A nanobody interface on the LexA family protein of Succinivibrio

One arginine, set in a loop of the LexA family protein from Succinivibrio, is touched at once by the CDR2, framework and CDR3 of the nanobody examined here. All structures and binding outcomes described below come from computational prediction, and none has been measured.

Target sequence: MSLFLLSESTEIELIQGPLNEQDLNLFLSVKSPYTYMFRMKSDEMNDYGIFCNDIIVCRRDLAVEDGDIIIMAVNGKFLLRKFIDGREPYLLSDDRKIELAGKDIELFGVVAGIIRKGNRTINFKKKSKSK

Starting nanobody: QVQLVESGGGVVQTGDSLMLSCTVSGHTSSIYIMGWFRQTPRKQREFVAAISWRSGIKIYGNSVKGRFTVSRDNAKNMVYLRMNSLKPEDTAVYFCAVQLGRTLGSVPEEYYDYWGQGTQVTVSS

The predicted pose of the binder on its target:
């Protein structure tokens, strides 16, 4: 048996421990001049793993590719849809399919990341004065 | 391998509308994205709008959103920029640009392969 991992854990994998060099802001391109953040306000994209109150990291410098989640701009509103490429490309939400042919579609950007807080409220403790 | 020619620039007053056109000639079978940029003497070139050639999906710069509309005519290899509610700060040289071969993104100017010579738009107060 070589050094290759022939089976990966089906549960979770450690990618970063404490006191290491990974910068989540860099990973998600948060500091880029092309990056915008949105808060998800609906449940129309639950089938695609995007839930109400998620933070949506959007980049305006990416090309739209098959399977991307994109942010559309429609009459001053922003909507999330999944882009499906092909002979006749279309957009998806949980309950809807929108064919692109003959439609005036305005892209704002491509979703590059989703941030969701866990269910637990995290309270930062003040420095202890005891001991 | 392509040439881009802008037209339609001129002098107009605040609040006016203007339409720019861009004709692409040469090896046009590989057009993926057409874009519009603009440049003022004191600033770097600014992204204005782009349109994906096949899908017709449009993207706009923040400063022109809601006022400008990009469109295309695939049969004539033309792209248009309709500029409404013009302001003095829209005064610039407007450039048409194209990505051939492969789509890299619409907004960064460095992703565009060929550029036109530009057309001046001047908006008087």
């Amino acid at each position: 048996m070589s050094l290759f991992l022939l089976s990966e854990s089906t549960e979770i994998e450690l990618i970063q421990g404490p006191l290491n060099e990974q910068d989540l802001n860099l990973f998600l391109s948060v500091k880029s001049p092309y990056t915008y953040m949105f808060r998800m306000k609906s449940d129309e994209m639950n089938d695609y793993g995007i839930f109400c109150n998620d933070i949506i990291v959007c980049r305006r410098d990416l090309a739209v590719e098959d399977g991307d989640i994109i942010i559309m701009a429609v009459n001053g509103k922003f909507l999330l849809r999944k882009f499906i490429d092909g002979r006749e490309p279309y957009l998806l939400s949980d309950d809807r399919k929108i064919e692109l042919a003959g439609k005036d579609i305005e892209l704002f950007g491509v979703v590059a990341g989703i941030i969701r807080k866990g269910n637990r409220t995290i309270n930062f403790k003040k420095k202890s004065k005891s001991k | 391998q392509v040439q881009l020619v802008e037209s339609g620039g001129g002098v107009v007053q605040t609040g006016d509308s203007l339409m720019l056109s861009c004709t692409v000639s040469g090896h046009t079978s590989s057009i993926y994205i057409m874009g519009w940029f603009r440049q003022t003497p004191r600033k770097q070139r600014e992204f204005v709008a782009a349109i994906s050639w096949r899908s017709g999906i449009k993207i706009y710069g923040n400063s022109v959103k809601g006022r400008f509309t990009v469109s295309r005519d695939n049969a004539k290899n033309m792209v248009y920029l309709r500029m409404n509610s013009l302001k003095p700060e829209d005064t610039a040289v407007y450039f048409c640009a194209v990505q051939l071969g492969r789509t890299l993104g619409s907004v960064p100017e460095e992703y565009y392969d060929y550029w036109g010579q530009g057309t001046q738009v001047t908006v008087s107060s």

Residues are numbered sequentially along each chain, without an antibody numbering scheme. In the starting model, the backbone of binder Lys58 in CDR2 pairs with a target strand at Ile105 and Leu107. The central arginine, target Arg60, meets binder Ile59, Tyr60, Asn62 and Val107. CDR3 also rests against target Tyr34, Asp61 and Ala63. Each variant is made from the running best, initially this design, and compared with it.

1. I57Y+G105F is predicted to be very harmful. Binder Ile57 in CDR2 sits among target Phe83, Leu100, Ile105 and Leu107, while binder Gly105 in CDR3 only grazes the target loop from Asp61 to Ala63. The variant has no reliable placement. Either aromatic ring may be too bulky, but their effects cannot be separated.

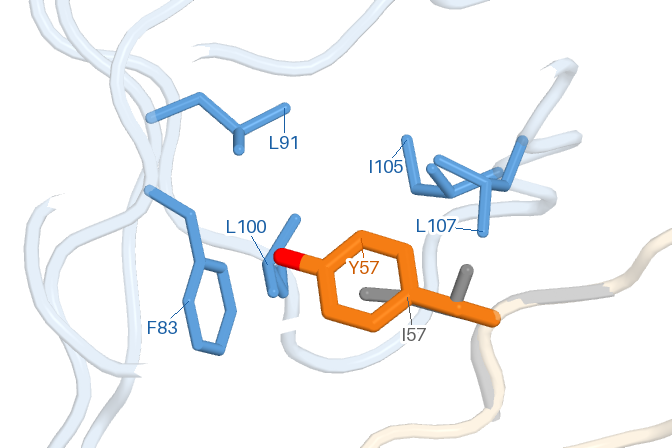
I57Y overlaid on the earlier pose, with the old side chain gray, the new one orange, and target Phe83, Leu100, Ile105 and Leu107 blue. Here and below, any dashes link polar atoms that lie close in one sampled model; the text counts only contacts that most of the models share.

2. K58V+T103I ranks far lower. Binder Lys58 forms a salt bridge with target Asp104, and binder Thr103 in CDR3 touches target Ala63. Valine could in principle keep the strand pairing but cannot supply the charge, which may be why no dependable complex emerges.

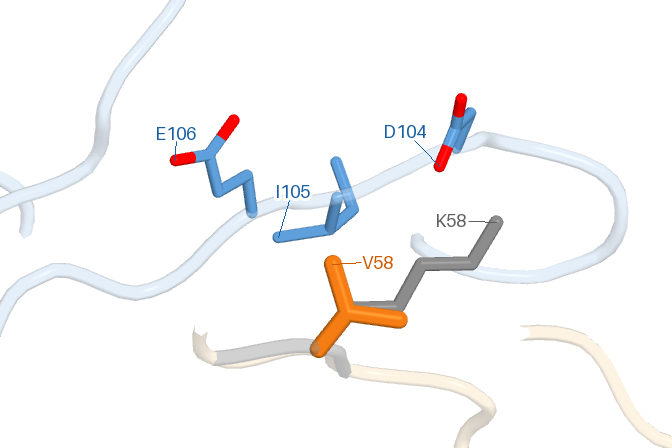
K58V overlaid on the earlier pose, beside target Asp104, Ile105 and Glu106.

3. G105L+V107L is expected to reduce affinity. The new binder Leu105 reaches target Leu107, and the leucine replacing binder Val107 still lies against target Tyr34 and Arg60. Since packing is kept or added, the contacts do not explain the decline.

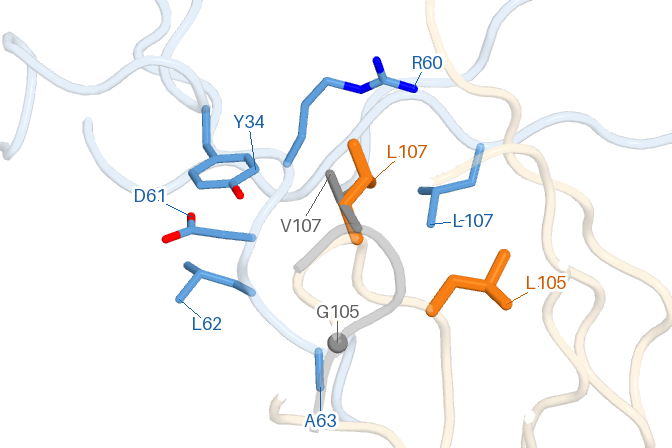
G105L and V107L with target Tyr34, Arg60, Asp61 and Leu107.

4. With I57H+L104K, the modelled interface deteriorates sharply. Histidine brings a polar ring to the hydrophobic surroundings of binder Ile57, and lysine replaces a CDR3 leucine that only brushes target Asp61 and Ala63. The pose becomes uncertain. Together with the first variant, this suggests that the patch prefers an aliphatic side chain at binder position 57.

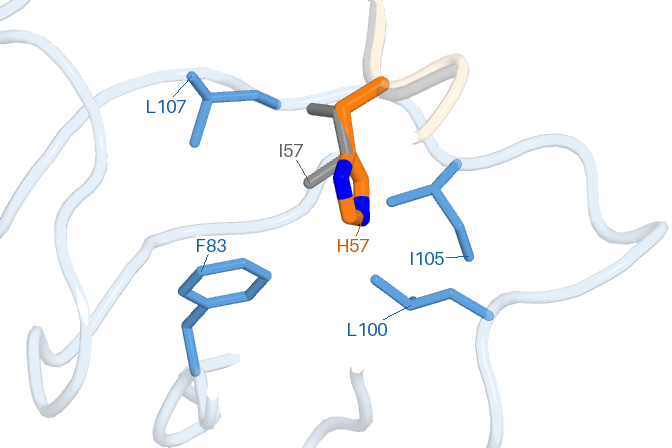
I57H superimposed on the earlier pose, among target Phe83, Leu100, Ile105 and Leu107.

5. R54S+K58N underperforms severely in silico. In the running best, binder Arg54 in CDR2 pairs with target Asp85 and hydrogen-bonds to the backbone of target Gly86. Replacing both it and binder Lys58 with neutral residues strips CDR2 of its salt bridges, a plausible reason why the variant cannot be placed with confidence.

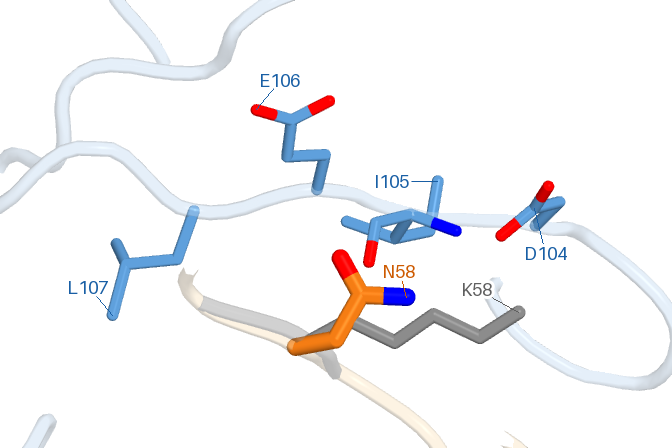
K58N overlaid on the earlier pose, along target Asp104 to Leu107.

6. K58N+Y112V also ranks far lower. Binder Tyr112 in CDR3 has no lasting contact with the target, so suspicion for the unsettled pose falls on the lost charge opposite target Asp104. The tyrosine could, however, matter indirectly by supporting the shape of its loop.

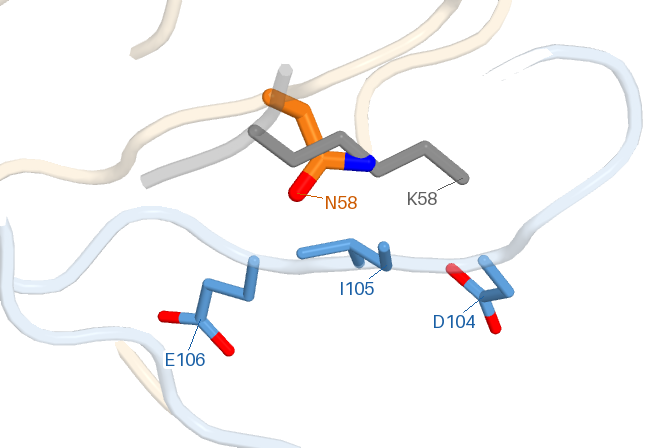
K58N beside target Asp104, Ile105 and Glu106.

7. L104N+V107T is expected to reduce affinity greatly. Binder Val107 rests on target Tyr34 and Arg60, whereas binder Leu104 is peripheral. Both replacements roughly preserve size while adding polarity, so the lack of a credible pose may reflect the cost of burying polar groups.

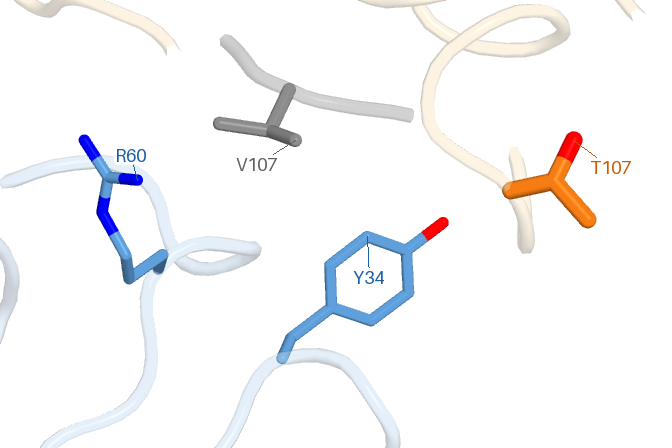
V107T superimposed on the earlier pose, next to target Tyr34 and Arg60.

8. L104W+V107W is predicted to be strongly harmful. The same CDR3 positions now receive large aromatic rings, and again no clear binding mode results. Hydrophobicity alone appears insufficient, perhaps because the space beside target Tyr34 and Arg60 accommodates little more than valine.

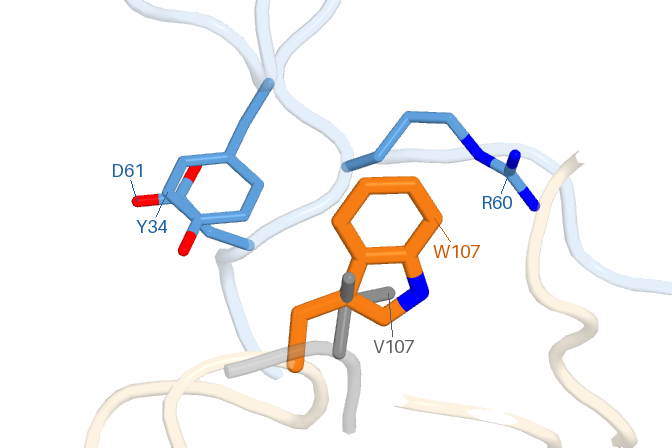
V107W with target Tyr34, Arg60 and Asp61.

9. K58N+T103I ranks far below the running best. The changes remove the charge facing target Asp104 and enlarge the binder residue touching target Ala63, leaving the complex poorly defined. Polar asparagine fares like the nonpolar valine of variant 2, although the shared T103I prevents a clean attribution.

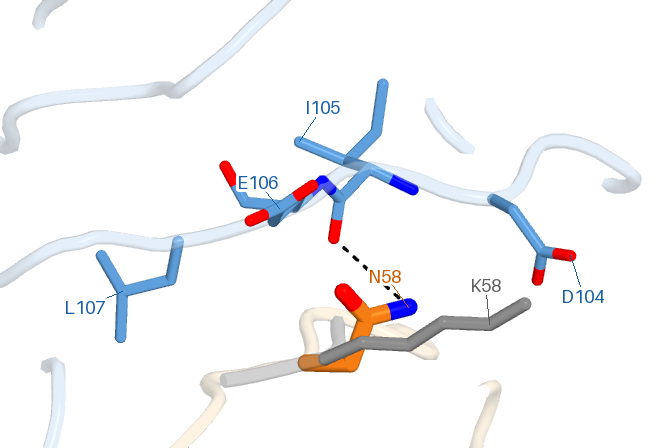
K58N against the target strand from Asp104 to Leu107.

10. Under K58Y+V107A, the modelled interface deteriorates badly. Tyrosine cannot form the salt bridge to target Asp104, and alanine offers less surface to target Tyr34 and Arg60. Disturbing CDR2 and CDR3 together probably explains why no trustworthy pose is found.

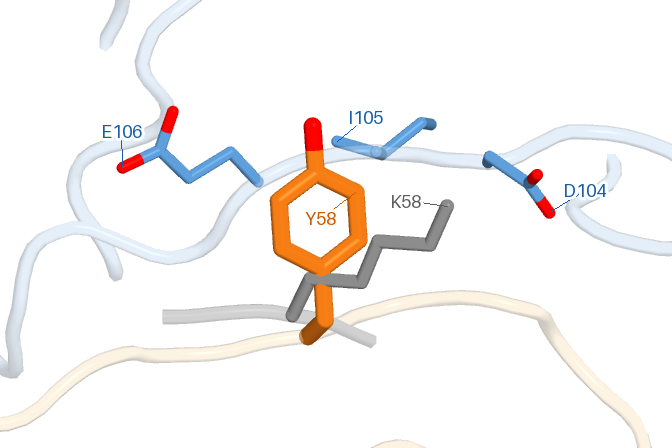
K58Y near target Asp104, Ile105 and Glu106.

11. L104P+G105L underperforms heavily in silico. Both original binder residues merely skim the target loop around Asp61 and Ala63, so little direct contact is at stake, yet the placement becomes unreliable. Adding proline and removing glycine both restrict the backbone, which may deny CDR3 the turn it needs.

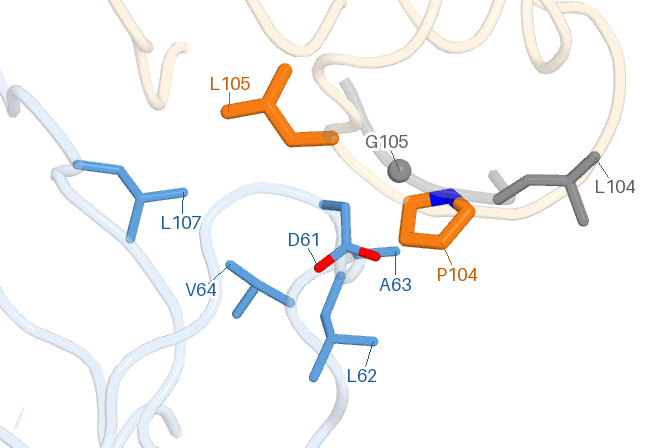
L104P and G105L overlaid on the earlier pose, with target Asp61 to Val64 and Leu107.

12. L104F+Y111R ranks lower. Binder Phe104 now reaches target Val64 and Leu107, and binder Arg111 in CDR3 hydrogen-bonds to the backbone of target Asp61, a residue the tyrosine hardly touched. Meanwhile, binder Ile59 loses its packing against target Arg60. The new contacts may come at the price of a poorer fit at the centre.

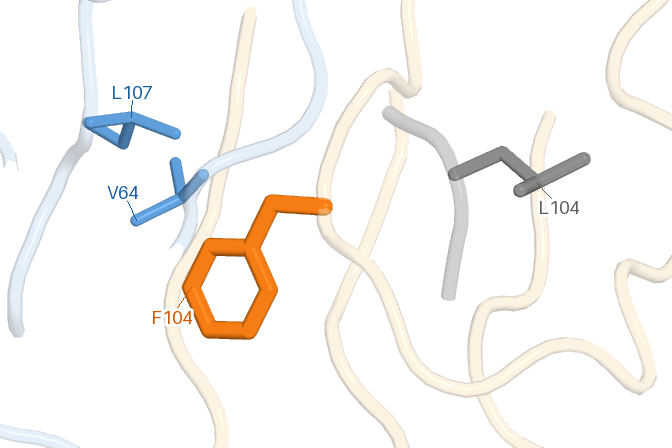
L104F with target Val64 and Leu107, the old binder overlaid on the new pose.

13. S55L+T103I is predicted to be helpful and becomes the running best. Binder Ser55 in CDR2 had no stable contact, whereas leucine lies against target Pro89, Leu100 and Ala101. Binder position 103 leaves target Ala63 for Phe83 and Pro89, while binder Ile57 gives up its contact with that phenylalanine. Broader coverage of this nonpolar patch is the likely benefit, though neither change can be credited alone. Because T103I is acceptable here, the loss of binder Lys58 becomes the likelier problem in variants 2 and 9.

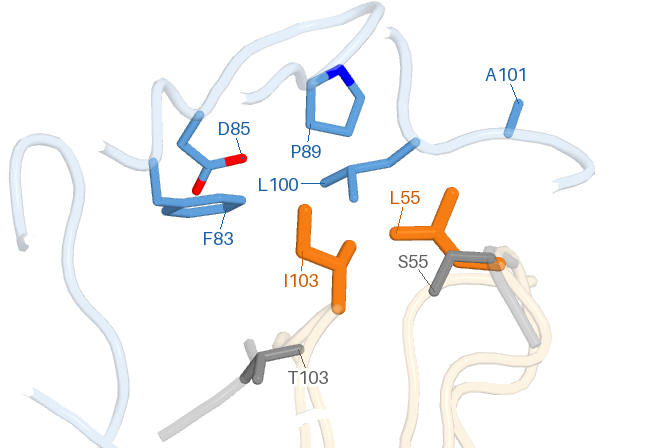
S55L and T103I with target Phe83, Pro89, Leu100 and Ala101, the old binder overlaid on the new pose.

14. L104G+S106A outperforms the running best in silico and is carried forward along with S55L+T103I. Binder Leu104 had come to rest on target Val64 and Phe83, and glycine trades this for a light touch on target Asp61 to Ala63. Binder position 106 stays marginal, shifting from target Ala63 to Arg60. The gains lie elsewhere: binder Gly105 forms a backbone hydrogen bond with target Asp61, and binder Tyr32 and Arg102 close onto target Ala63. A more flexible CDR3 may be settling closer to the target loop.

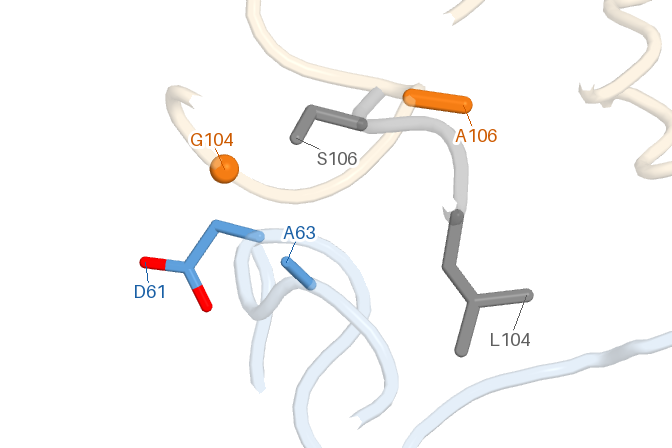
L104G and S106A with target Asp61 and Ala63, the old binder overlaid on the new pose.

15. K58N+P108G is expected to reduce affinity steeply. Binder Lys58 both packs and pairs with target Asp104, while binder Pro108 in CDR3 lies against target Tyr34 and Asp61. Losing the charge and the rigid ring leaves no convincing pose, so the contacts gained earlier apparently cannot compensate.

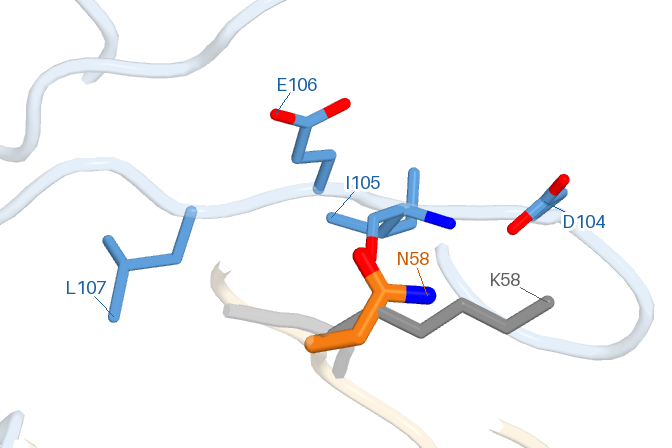
K58N superimposed on the earlier pose, facing target Asp104 to Leu107.

16. Y32K+I57P is predicted to be highly harmful. Binder Tyr32 in CDR1 covers target Ala63, and binder Ile57 contacts target Ile105 and Leu107. The variant's position on the target is doubtful. Proline may distort the backbone just beside the strand pairing, although the new lysine could also contribute.

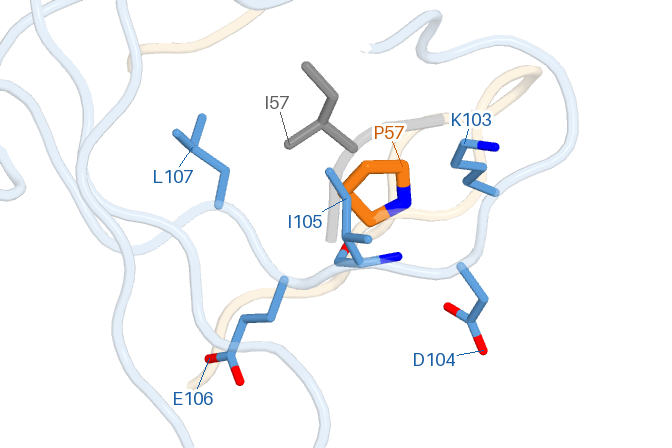
I57P alongside target Lys103 to Leu107.

17. R102I+A106L ranks far lower. Binder Ile102 lacks the arginine's contact with target Ala63. Binder Leu106, replacing a marginal alanine, packs against target Leu62 and Ala63 and takes over the backbone bond to target Asp61 from binder Gly105. Binder Ile59 regains target Arg60, but binder Tyr111 loses its packing on target Asp61. CDR3 seems to shift into a less favorable arrangement, though these exchanges do not fully explain so large a drop.

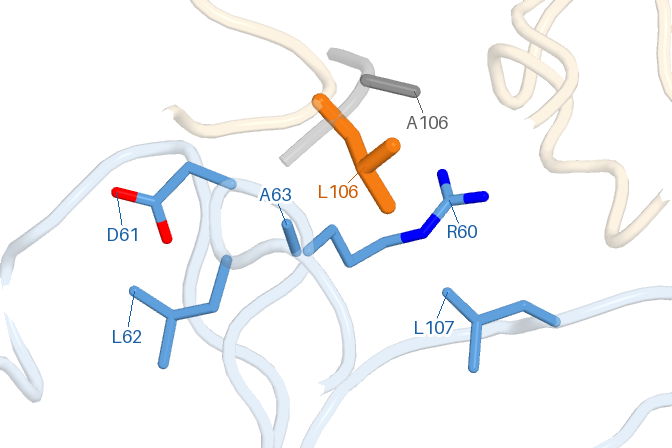
A106L with target Arg60 to Ala63 and Leu107.

The best design overall is variant 14, which carries S55L+T103I+L104G+S106A. It ranks far higher than the starting nanobody, and its interface is predicted with confidence.

Final nanobody: QVQLVESGGGVVQTGDSLMLSCTVSGHTSSIYIMGWFRQTPRKQREFVAAISWRLGIKIYGNSVKGRFTVSRDNAKNMVYLRMNSLKPEDTAVYFCAVQLGRIGGAVPEEYYDYWGQGTQVTVSS

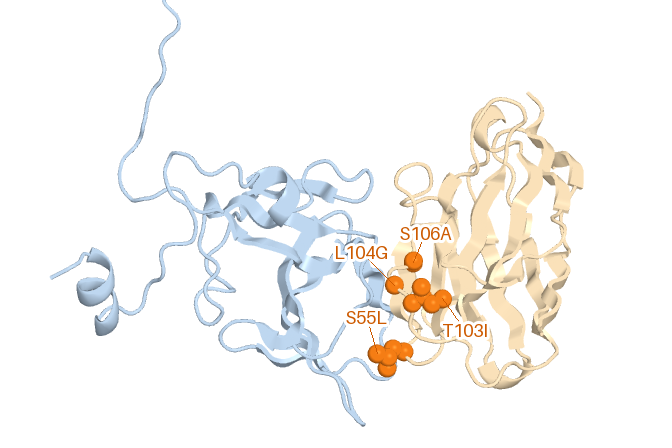
The whole final complex, with the target pale blue, the binder pale orange, and side chains that differ from the start as orange spheres.

Because all changes came in pairs, the preferences of single positions remain inferences. The predictions favor a CDR2 that pairs with the target strand and answers the nearby acids with positive charge. Binder Lys58 faces target Asp104, and every variant replacing it ranks far lower. Binder Arg54 and Lys65 add salt bridges to target Asp85 and Glu106, respectively. Aliphatic side chains suit the adjoining nonpolar surface, with binder Ile57 on target Ile105 and Leu107, and binder Leu55, introduced together with Ile103, on target Phe83 and Pro89.

Along the target loop from Arg60 to Ala63, the predictions favor a compact CDR3. Small residues at binder positions 104 to 106 accompany a backbone bond to target Asp61, binder Tyr32 and Arg102 cover target Ala63, and binder Val107 and Pro108 provide modest nonpolar surfaces for target Tyr34. They disfavor neutral residues at binder position 58, rings at 57, bulk at 104 to 106, and altered size or polarity at 107.